# Designing a nanobody against a STAS domain

The target is a STAS domain-containing protein from Georgenia: MMPTGQTARSRHEAGAVALLTTEGAVRLVLSGPIDQLCAADVDAAVGEAVASGLPVEVDTRHVTFMDTAGVAALQSLTAAFPLRATFVTPTDLVRFLLQVTHLDESVEIAPET

The starting nanobody, numbered sequentially along its chain, is: EVQLVESGGGLVQAGGSLRLFCAASGFPISDADIAWLRQAPGKRREWVALILSSGTIIYADSVKDRFTISRDNAKNTVSLQMNSLKPEDTAIYFCARRGRSGRALWGQGTQVTVSS

Folding the sequences together gives this model.
Amino acid sequence: MMPTGQTARSRHEAGAVALLTTEGAVRLVLSGPIDQLCAADVDAAVGEAVASGLPVEVDTRHVTFMDTAGVAALQSLTAAFPLRATFVTPTDLVRFLLQVTHLDESVEIAPET
Amino acid sequence: EVQLVESGGGLVQAGGSLRLFCAASGFPISDADIAWLRQAPGKRREWVALILSSGTIIYADSVKDRFTISRDNAKNTVSLQMNSLKPEDTAIYFCARRGRSGRALWGQGTQVTVSS
Repeated sequence: MMPTGQTARSRHEAGAVALLTTEGAVRLVLSGPIDQLCAADVDAAVGEAVASGLPVEVDTRHVTFMDTAGVAALQSLTAAFPLRATFVTPTDLVRFLLQVTHLDESVEIAPET
Repeated sequence: EVQLVESGGGLVQAGGSLRLFCAASGFPISDADIAWLRQAPGKRREWVALILSSGTIIYADSVKDRFTISRDNAKNTVSLQMNSLKPEDTAIYFCARRGRSGRALWGQGTQVTVSS
């Protein structure tokens, strides 16, 4: 039995992507570090959301880190949807990235409910 | 007072190099998310490089391998080394910091002109 007593070191959880179906919409939930490790999952989830033909909500409230793959994912997902995606309670980092890339002009931003 | 001031712009021949500086006052640059952006005549402002507080560095495809962003905590600056410059790099270059609610705090910009 291996002890997990490495409290002096950071434990990095992998980022996660979930696609949830709601009444008349799909919600794409991103959490944790959005980097190369989850890029394929993001691409797959975006493809499923597009294929649904439903309005898309993007939930980034729990995103903790973004790198090149994360910024590319923001660019890709905002370009993919025929209807404007709605960002639900984006973090200040995500808001800044949307602004400097002009992606905020292609989406809706909603406060936390 | 929180401010960003760009410098280092000028006229340079195609293929040449130029280094821009973004000097921060009122906050430590080490804690900041910083972007370099540029605005060419008749175009909207577009990002070229990011350096995040995490240390992550991200470049736009158009400048990858030619531009290098770096942070100097001792001088409280972020710099942009621009090599192999092309006429299409002609623009006003701005630095921006992530501010409250993710809104950007902008510098006034510095002109870079690349002649053929």

All structures and outcomes here are computed predictions, and none has been tested experimentally.

## The target's Phe96 helix and nearby loop

What does Ser53His + Ala104Leu do, when Ser53 in CDR2 has no lasting contact and Ala104 in CDR3 rests on target Phe96, with a backbone hydrogen bond to target Gln99? Predicted affinity is higher, and both mutations enter the running best. His53 stays unengaged, while Leu104 trades the hydrogen bond for packing across target Phe96, Gln99 and Val100. Fuller coverage of this largely hydrophobic patch is the likely reason, though neither mutation is tested alone.

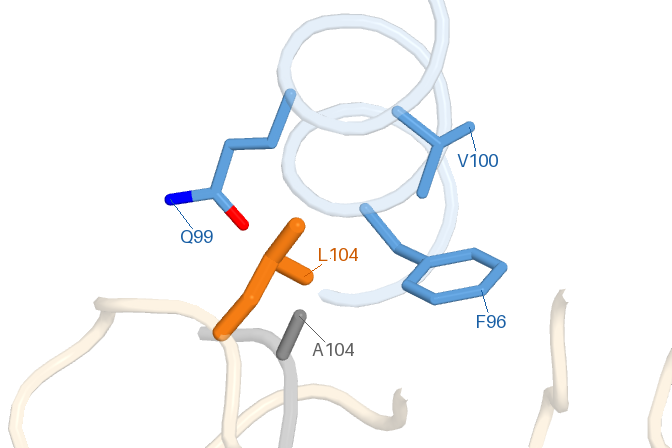
Ala104Leu is shown with the old side chain in gray, the new one in orange, and target Phe96, Gln99 and Val100 in blue. Here and below, any dashes link polar atoms that lie close in one sampled model; only those that persist from model to model count as bonds in the text.

Does Ile58Leu matter, given that it only moves a branch in the CDR2 side chain lying against target Asp67 and Thr68? It does: predicted binding is reduced. Leu58 keeps the same partners, but the binder's Leu104 loses target Val100 as its Arg98 gains target Phe96. A small shift in seating may be responsible.

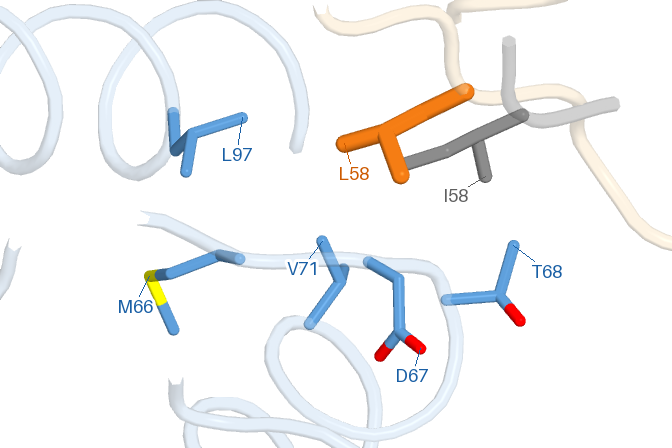
Ile58Leu is shown beside target Asp67, Thr68 and Val71.

What follows from Leu52Val + Arg98Tyr, where Leu52 in CDR2 touches target Leu93 and Arg98 in CDR3 forms a salt bridge with target Asp92? Predicted affinity is far lower, and no reliable complex emerges. Valine has less reach and tyrosine cannot supply the positive charge, so either could be at fault.

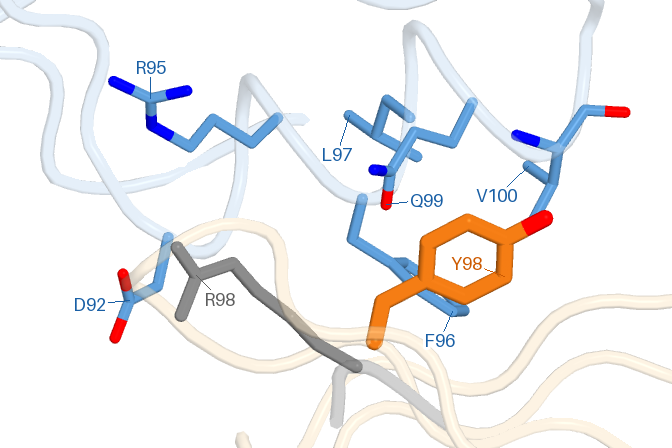
Arg98Tyr is overlaid on the earlier pose near target Asp92, Arg95 and Phe96.

How does the charge reversal Arg97Glu fare at a CDR3 position that only grazes target Phe96? Predicted binding is essentially unchanged, so the running best keeps arginine. Glu97 is just as peripheral, which suggests that charge matters little here.

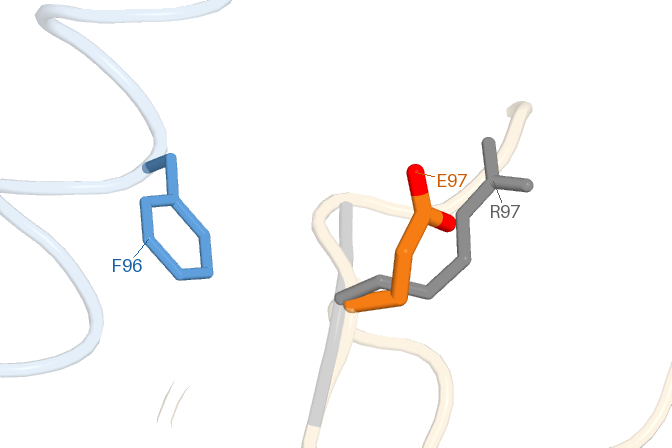
Arg97Glu is shown near target Phe96.

What about Arg97Tyr + Arg98Tyr + Leu104Lys, which alters that peripheral residue, the partner of target Asp92, and the leucine over target Phe96, Gln99 and Val100? Predicted binding is sharply reduced, with no dependable pose. Removing a salt bridge and placing a charge on a hydrophobic patch are both plausible causes.

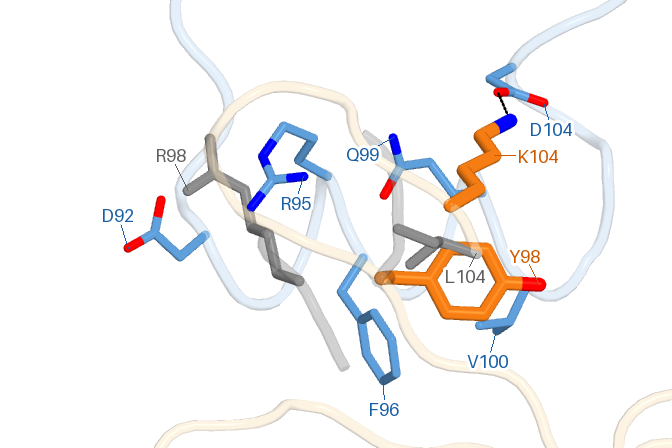
Arg98Tyr and Leu104Lys are shown with target Asp92, Arg95, Phe96, Gln99 and Val100.

What comes of Ala35Gly + Ile58Gln, when Ala35 in CDR1 meets target Phe96 and Val100, and Ile58 meets target Asp67 and Thr68? The result is much lower predicted affinity and an uncertain placement. Glycine removes a methyl group and loosens the backbone, while glutamine makes a nonpolar contact polar. Either could weaken the packing.

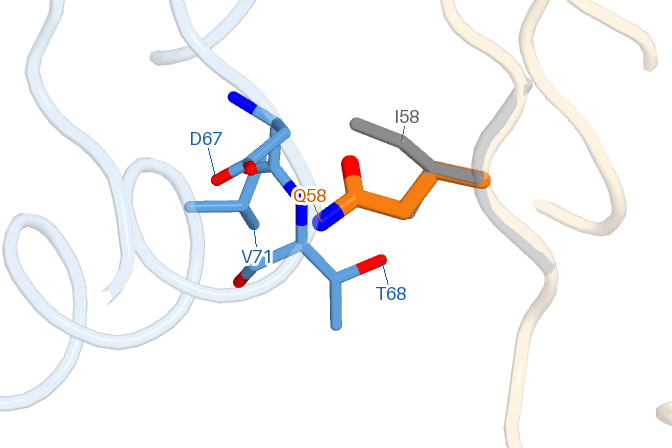
Ile58Gln is superimposed on the earlier pose by target Asp67, Thr68 and Val71.

Where does Asp33Trp + Arg98Tyr lead, with aromatic rings replacing the CDR1 aspartate against target Phe96 and the arginine paired with target Asp92? Predicted binding is greatly reduced, and the binder finds no convincing position. Tryptophan may be too bulky. Every variant carrying Arg98Tyr has fared this way, which casts suspicion on it, but it never appears alone.

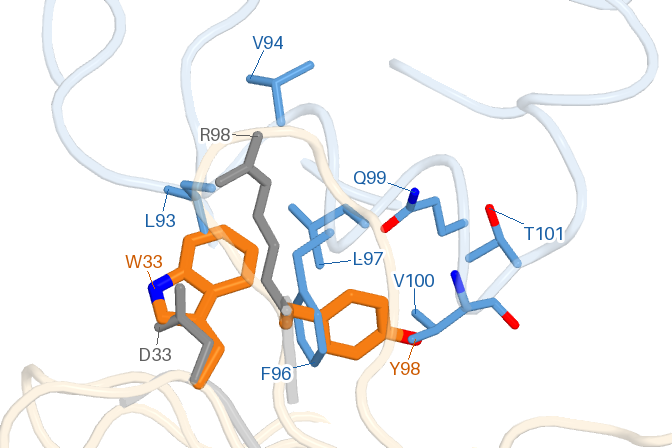
Asp33Trp and Arg98Tyr are laid onto the earlier pose around target Leu93, Phe96 and Val100.

## CDR2 and its neighbours at the interface

What happens with Thr56Asn, in a CDR2 residue that lies against Phe65 and Asp67 of the target's loop? Predicted binding is improved, and Asn56 joins the running best. It leaves target Asp67, keeps target Phe65 and hydrogen-bonds to the backbone of target Met66. The binder's Leu50 and Leu52 also gain target Phe96, and its Ile58 reaches target Val71. The amide probably suits the loop's exposed backbone and helps CDR2 settle.

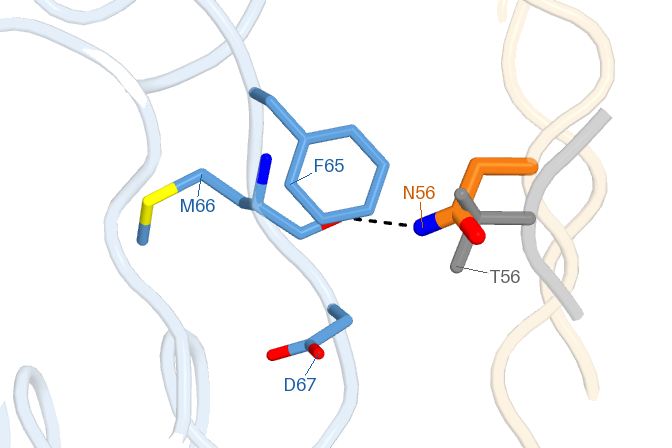
Thr56Asn is shown beside target Phe65, Met66 and Asp67.

How does Asp33Asn + Ser54Leu + Ile58Leu turn out, with Asp33 on target Phe96, Ser54 lacking a steady partner, and Ile58 on target Asp67, Thr68 and Val71? Predicted affinity is higher, and all three are carried forward. Asn33 and Leu58 keep their partners, and Leu54 just brushes target Thr64, so the contacts explain little. A neutral amide may sit more comfortably than a carboxylate against a phenyl ring. Ile58Leu was unfavorable alone, so its cost is either outweighed or dependent on context.

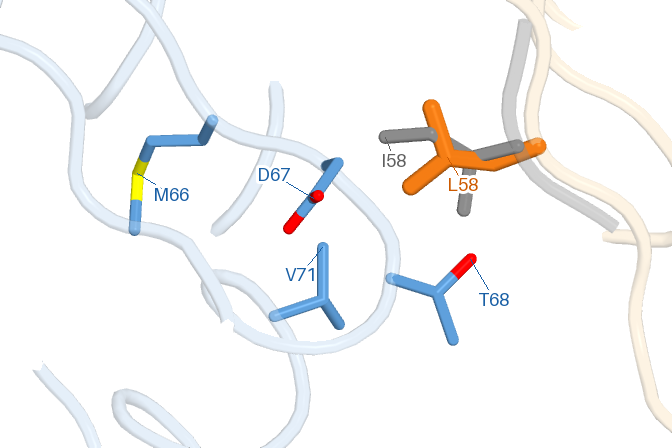
Ile58Leu is shown with target Met66, Asp67, Thr68 and Val71.

What is the effect of Leu50Ile + Leu52Tyr + Arg98Glu? Leu50 covers target Phe96 and Val100, and Leu52 covers target Leu93 and Phe96. Arg98 pairs with target Asp92, lies along target Arg95 and Phe96, and hydrogen-bonds to target Gln99. Predicted affinity comes out lower. Tyr52 reaches target Phe65, Leu93 and Leu97 and bonds to the backbone of target Met66, but the binder's Asn56 loses its own bond there. Ile50 loses target Val100, and Glu98 puts a negative charge beside target Asp92. Repulsion and lost contacts plausibly outweigh the tyrosine's gains.

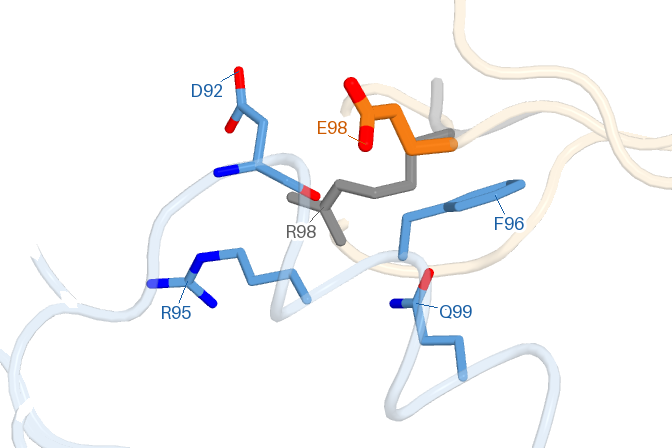
Arg98Glu is shown among target Asp92, Arg95, Phe96 and Gln99.

How does the design respond to Ala35Lys + Gly102Asn + Leu104Gln? Ala35 touches target Phe96, the backbone of Gly102 in CDR3 bonds to target Gln99, and Leu104 spans target Phe96, Gln99 and Val100. Predicted binding is heavily reduced, leaving no trustworthy structure. Lysine may not fit, asparagine may distort a turn that relies on glycine, and glutamine offers less nonpolar surface. The trial cannot separate these effects.

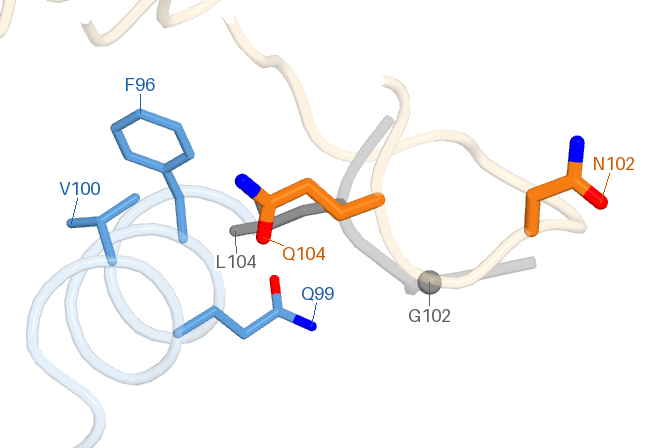
Leu104Gln and Gly102Asn are overlaid on the earlier pose near target Phe96, Gln99 and Val100.

## Around the CDR1 and CDR2 loops

Does Gly55Asp + Ile57Thr make a difference, in CDR2 residues with no persistent target contact? Predicted affinity stays about level, and neither is kept. The new side chains also find no partner, which probably explains the tolerance.

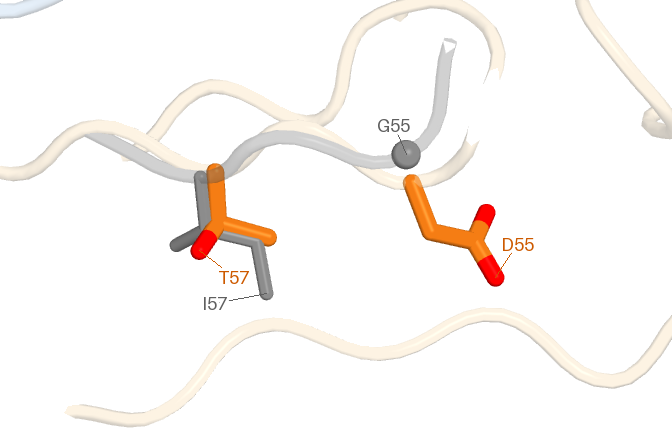
Gly55Asp and Ile57Thr are shown, with no target residue near enough to draw.

And what of Gly55Asp alone, at that same unengaged position? Predicted binding is again about unchanged, and the running best stands. Asp55 stays clear of the target, and although the binder's Leu50 slips off target Phe96, the cost appears negligible. The paired trial therefore does not seem to conceal opposing effects.

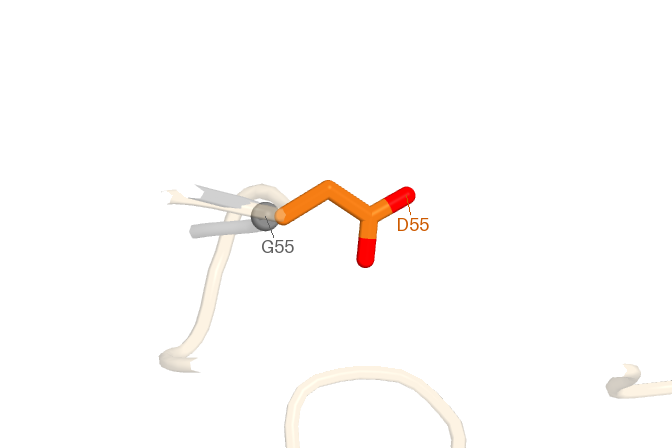
Gly55Asp is shown without target residues, as none lies close enough.

What does Asn33Lys + Leu58Tyr + Arg103Thr bring? Asn33 rests on target Phe96, Leu58 on target Asp67, Thr68 and Val71, and Arg103 in CDR3 only skims target Gln99. Predicted affinity is far lower, and the docking becomes unreliable. A long, charged side chain at 33 or a broad ring at 58 could disrupt the fit, though a contribution from Thr103 cannot be excluded.

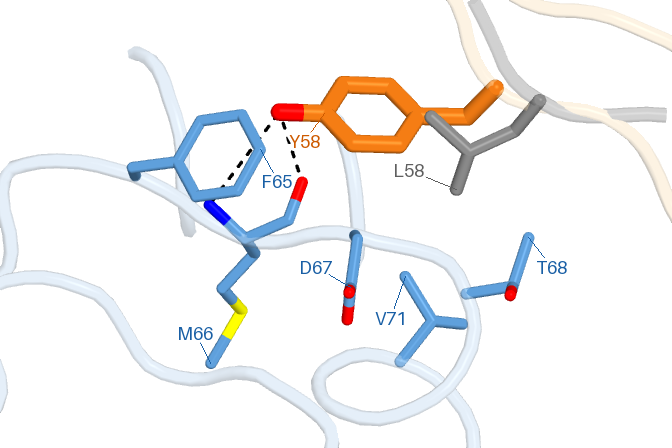
Leu58Tyr is shown by target Phe65, Asp67, Thr68 and Val71.

Is anything altered by Ile29Leu, at a CDR1 position with no regular target contact? Predicted binding is much the same, so isoleucine stays. Leu29 also makes no steady contact, and the similar side chain probably preserves the loop's shape.

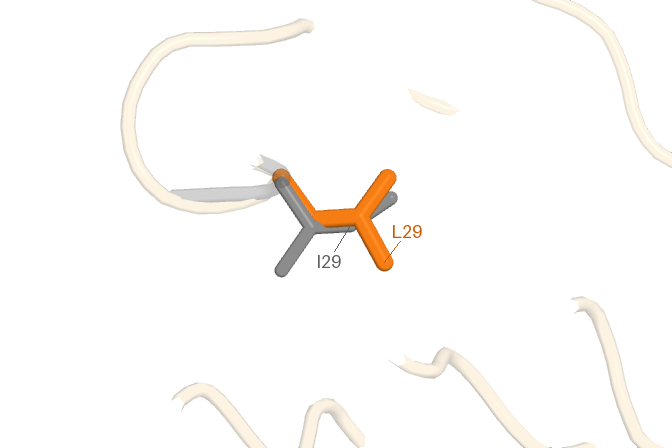
Ile29Leu is shown, with no target residue within drawing range.

What results from Leu50Arg + Leu54Phe + Leu104Phe, when Leu50 and Leu104 both cover target Phe96 and Val100, and Leu54 lightly touches target Thr64? Predicted binding is drastically reduced, with no credible pose. Burying arginine's charge in the hydrophobic centre is a likely cause, but either phenylalanine might also crowd the interface.

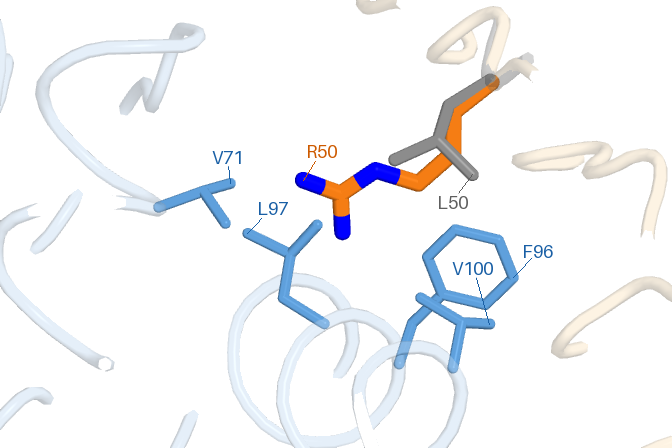
Leu50Arg is superimposed on the earlier pose near target Val71, Phe96, Leu97 and Val100.

## The whole interface

The best design carries Asp33Asn + Ser53His + Ser54Leu + Thr56Asn + Ile58Leu + Ala104Leu. Its predicted affinity is far higher than the starting design's, and its interface is modelled with confidence.

Its sequence is: EVQLVESGGGLVQAGGSLRLFCAASGFPISDANIAWLRQAPGKRREWVALILHLGNILYADSVKDRFTISRDNAKNTVSLQMNSLKPEDTAIYFCARRGRSGRLLWGQGTQVTVSS

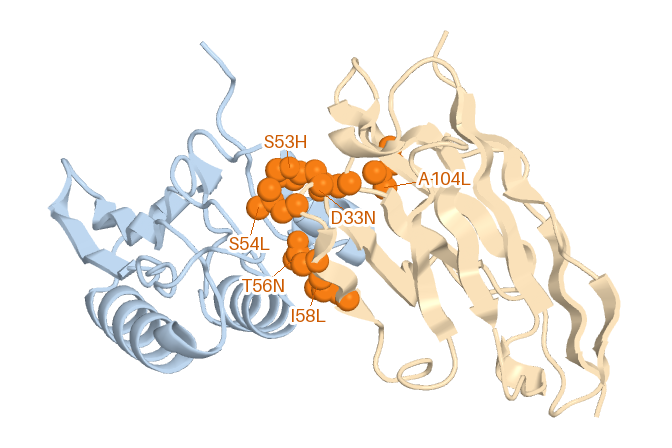
The final complex shows the target in pale blue, the binder in pale orange, and side chains that differ from the start as orange spheres.

The predictions favor a close nonpolar fit over the target helix bearing Leu93, Phe96 and Val100. The binder supplies it with leucines at 50, 52 and 104, a small Ala35 and a neutral Asn33. Framework Leu37 and Trp47 extend the cover over target Val100, with Trp47 also meeting target Thr101.

Around that centre, the favored design pairs Arg98 with target Asp92 and bonds the backbone of Gly102 to target Gln99. Asn56 bonds to the backbone of target Met66, the one gain traced to a single mutation, and an aliphatic residue at 58 lies on target Asp67, Thr68 and Val71. Framework Arg44 pairs with target Glu105 and the Arg45 backbone bonds to target His102, though neither residue is varied.

Binder positions 29, 55, 57 and 97 tolerate the substitutions tried. The predictions argue against replacing Arg98, putting charged or polar residues at 35, 50 or 104, and adding much bulk at 33 or 58, with the caution that all these warnings come from combined mutations.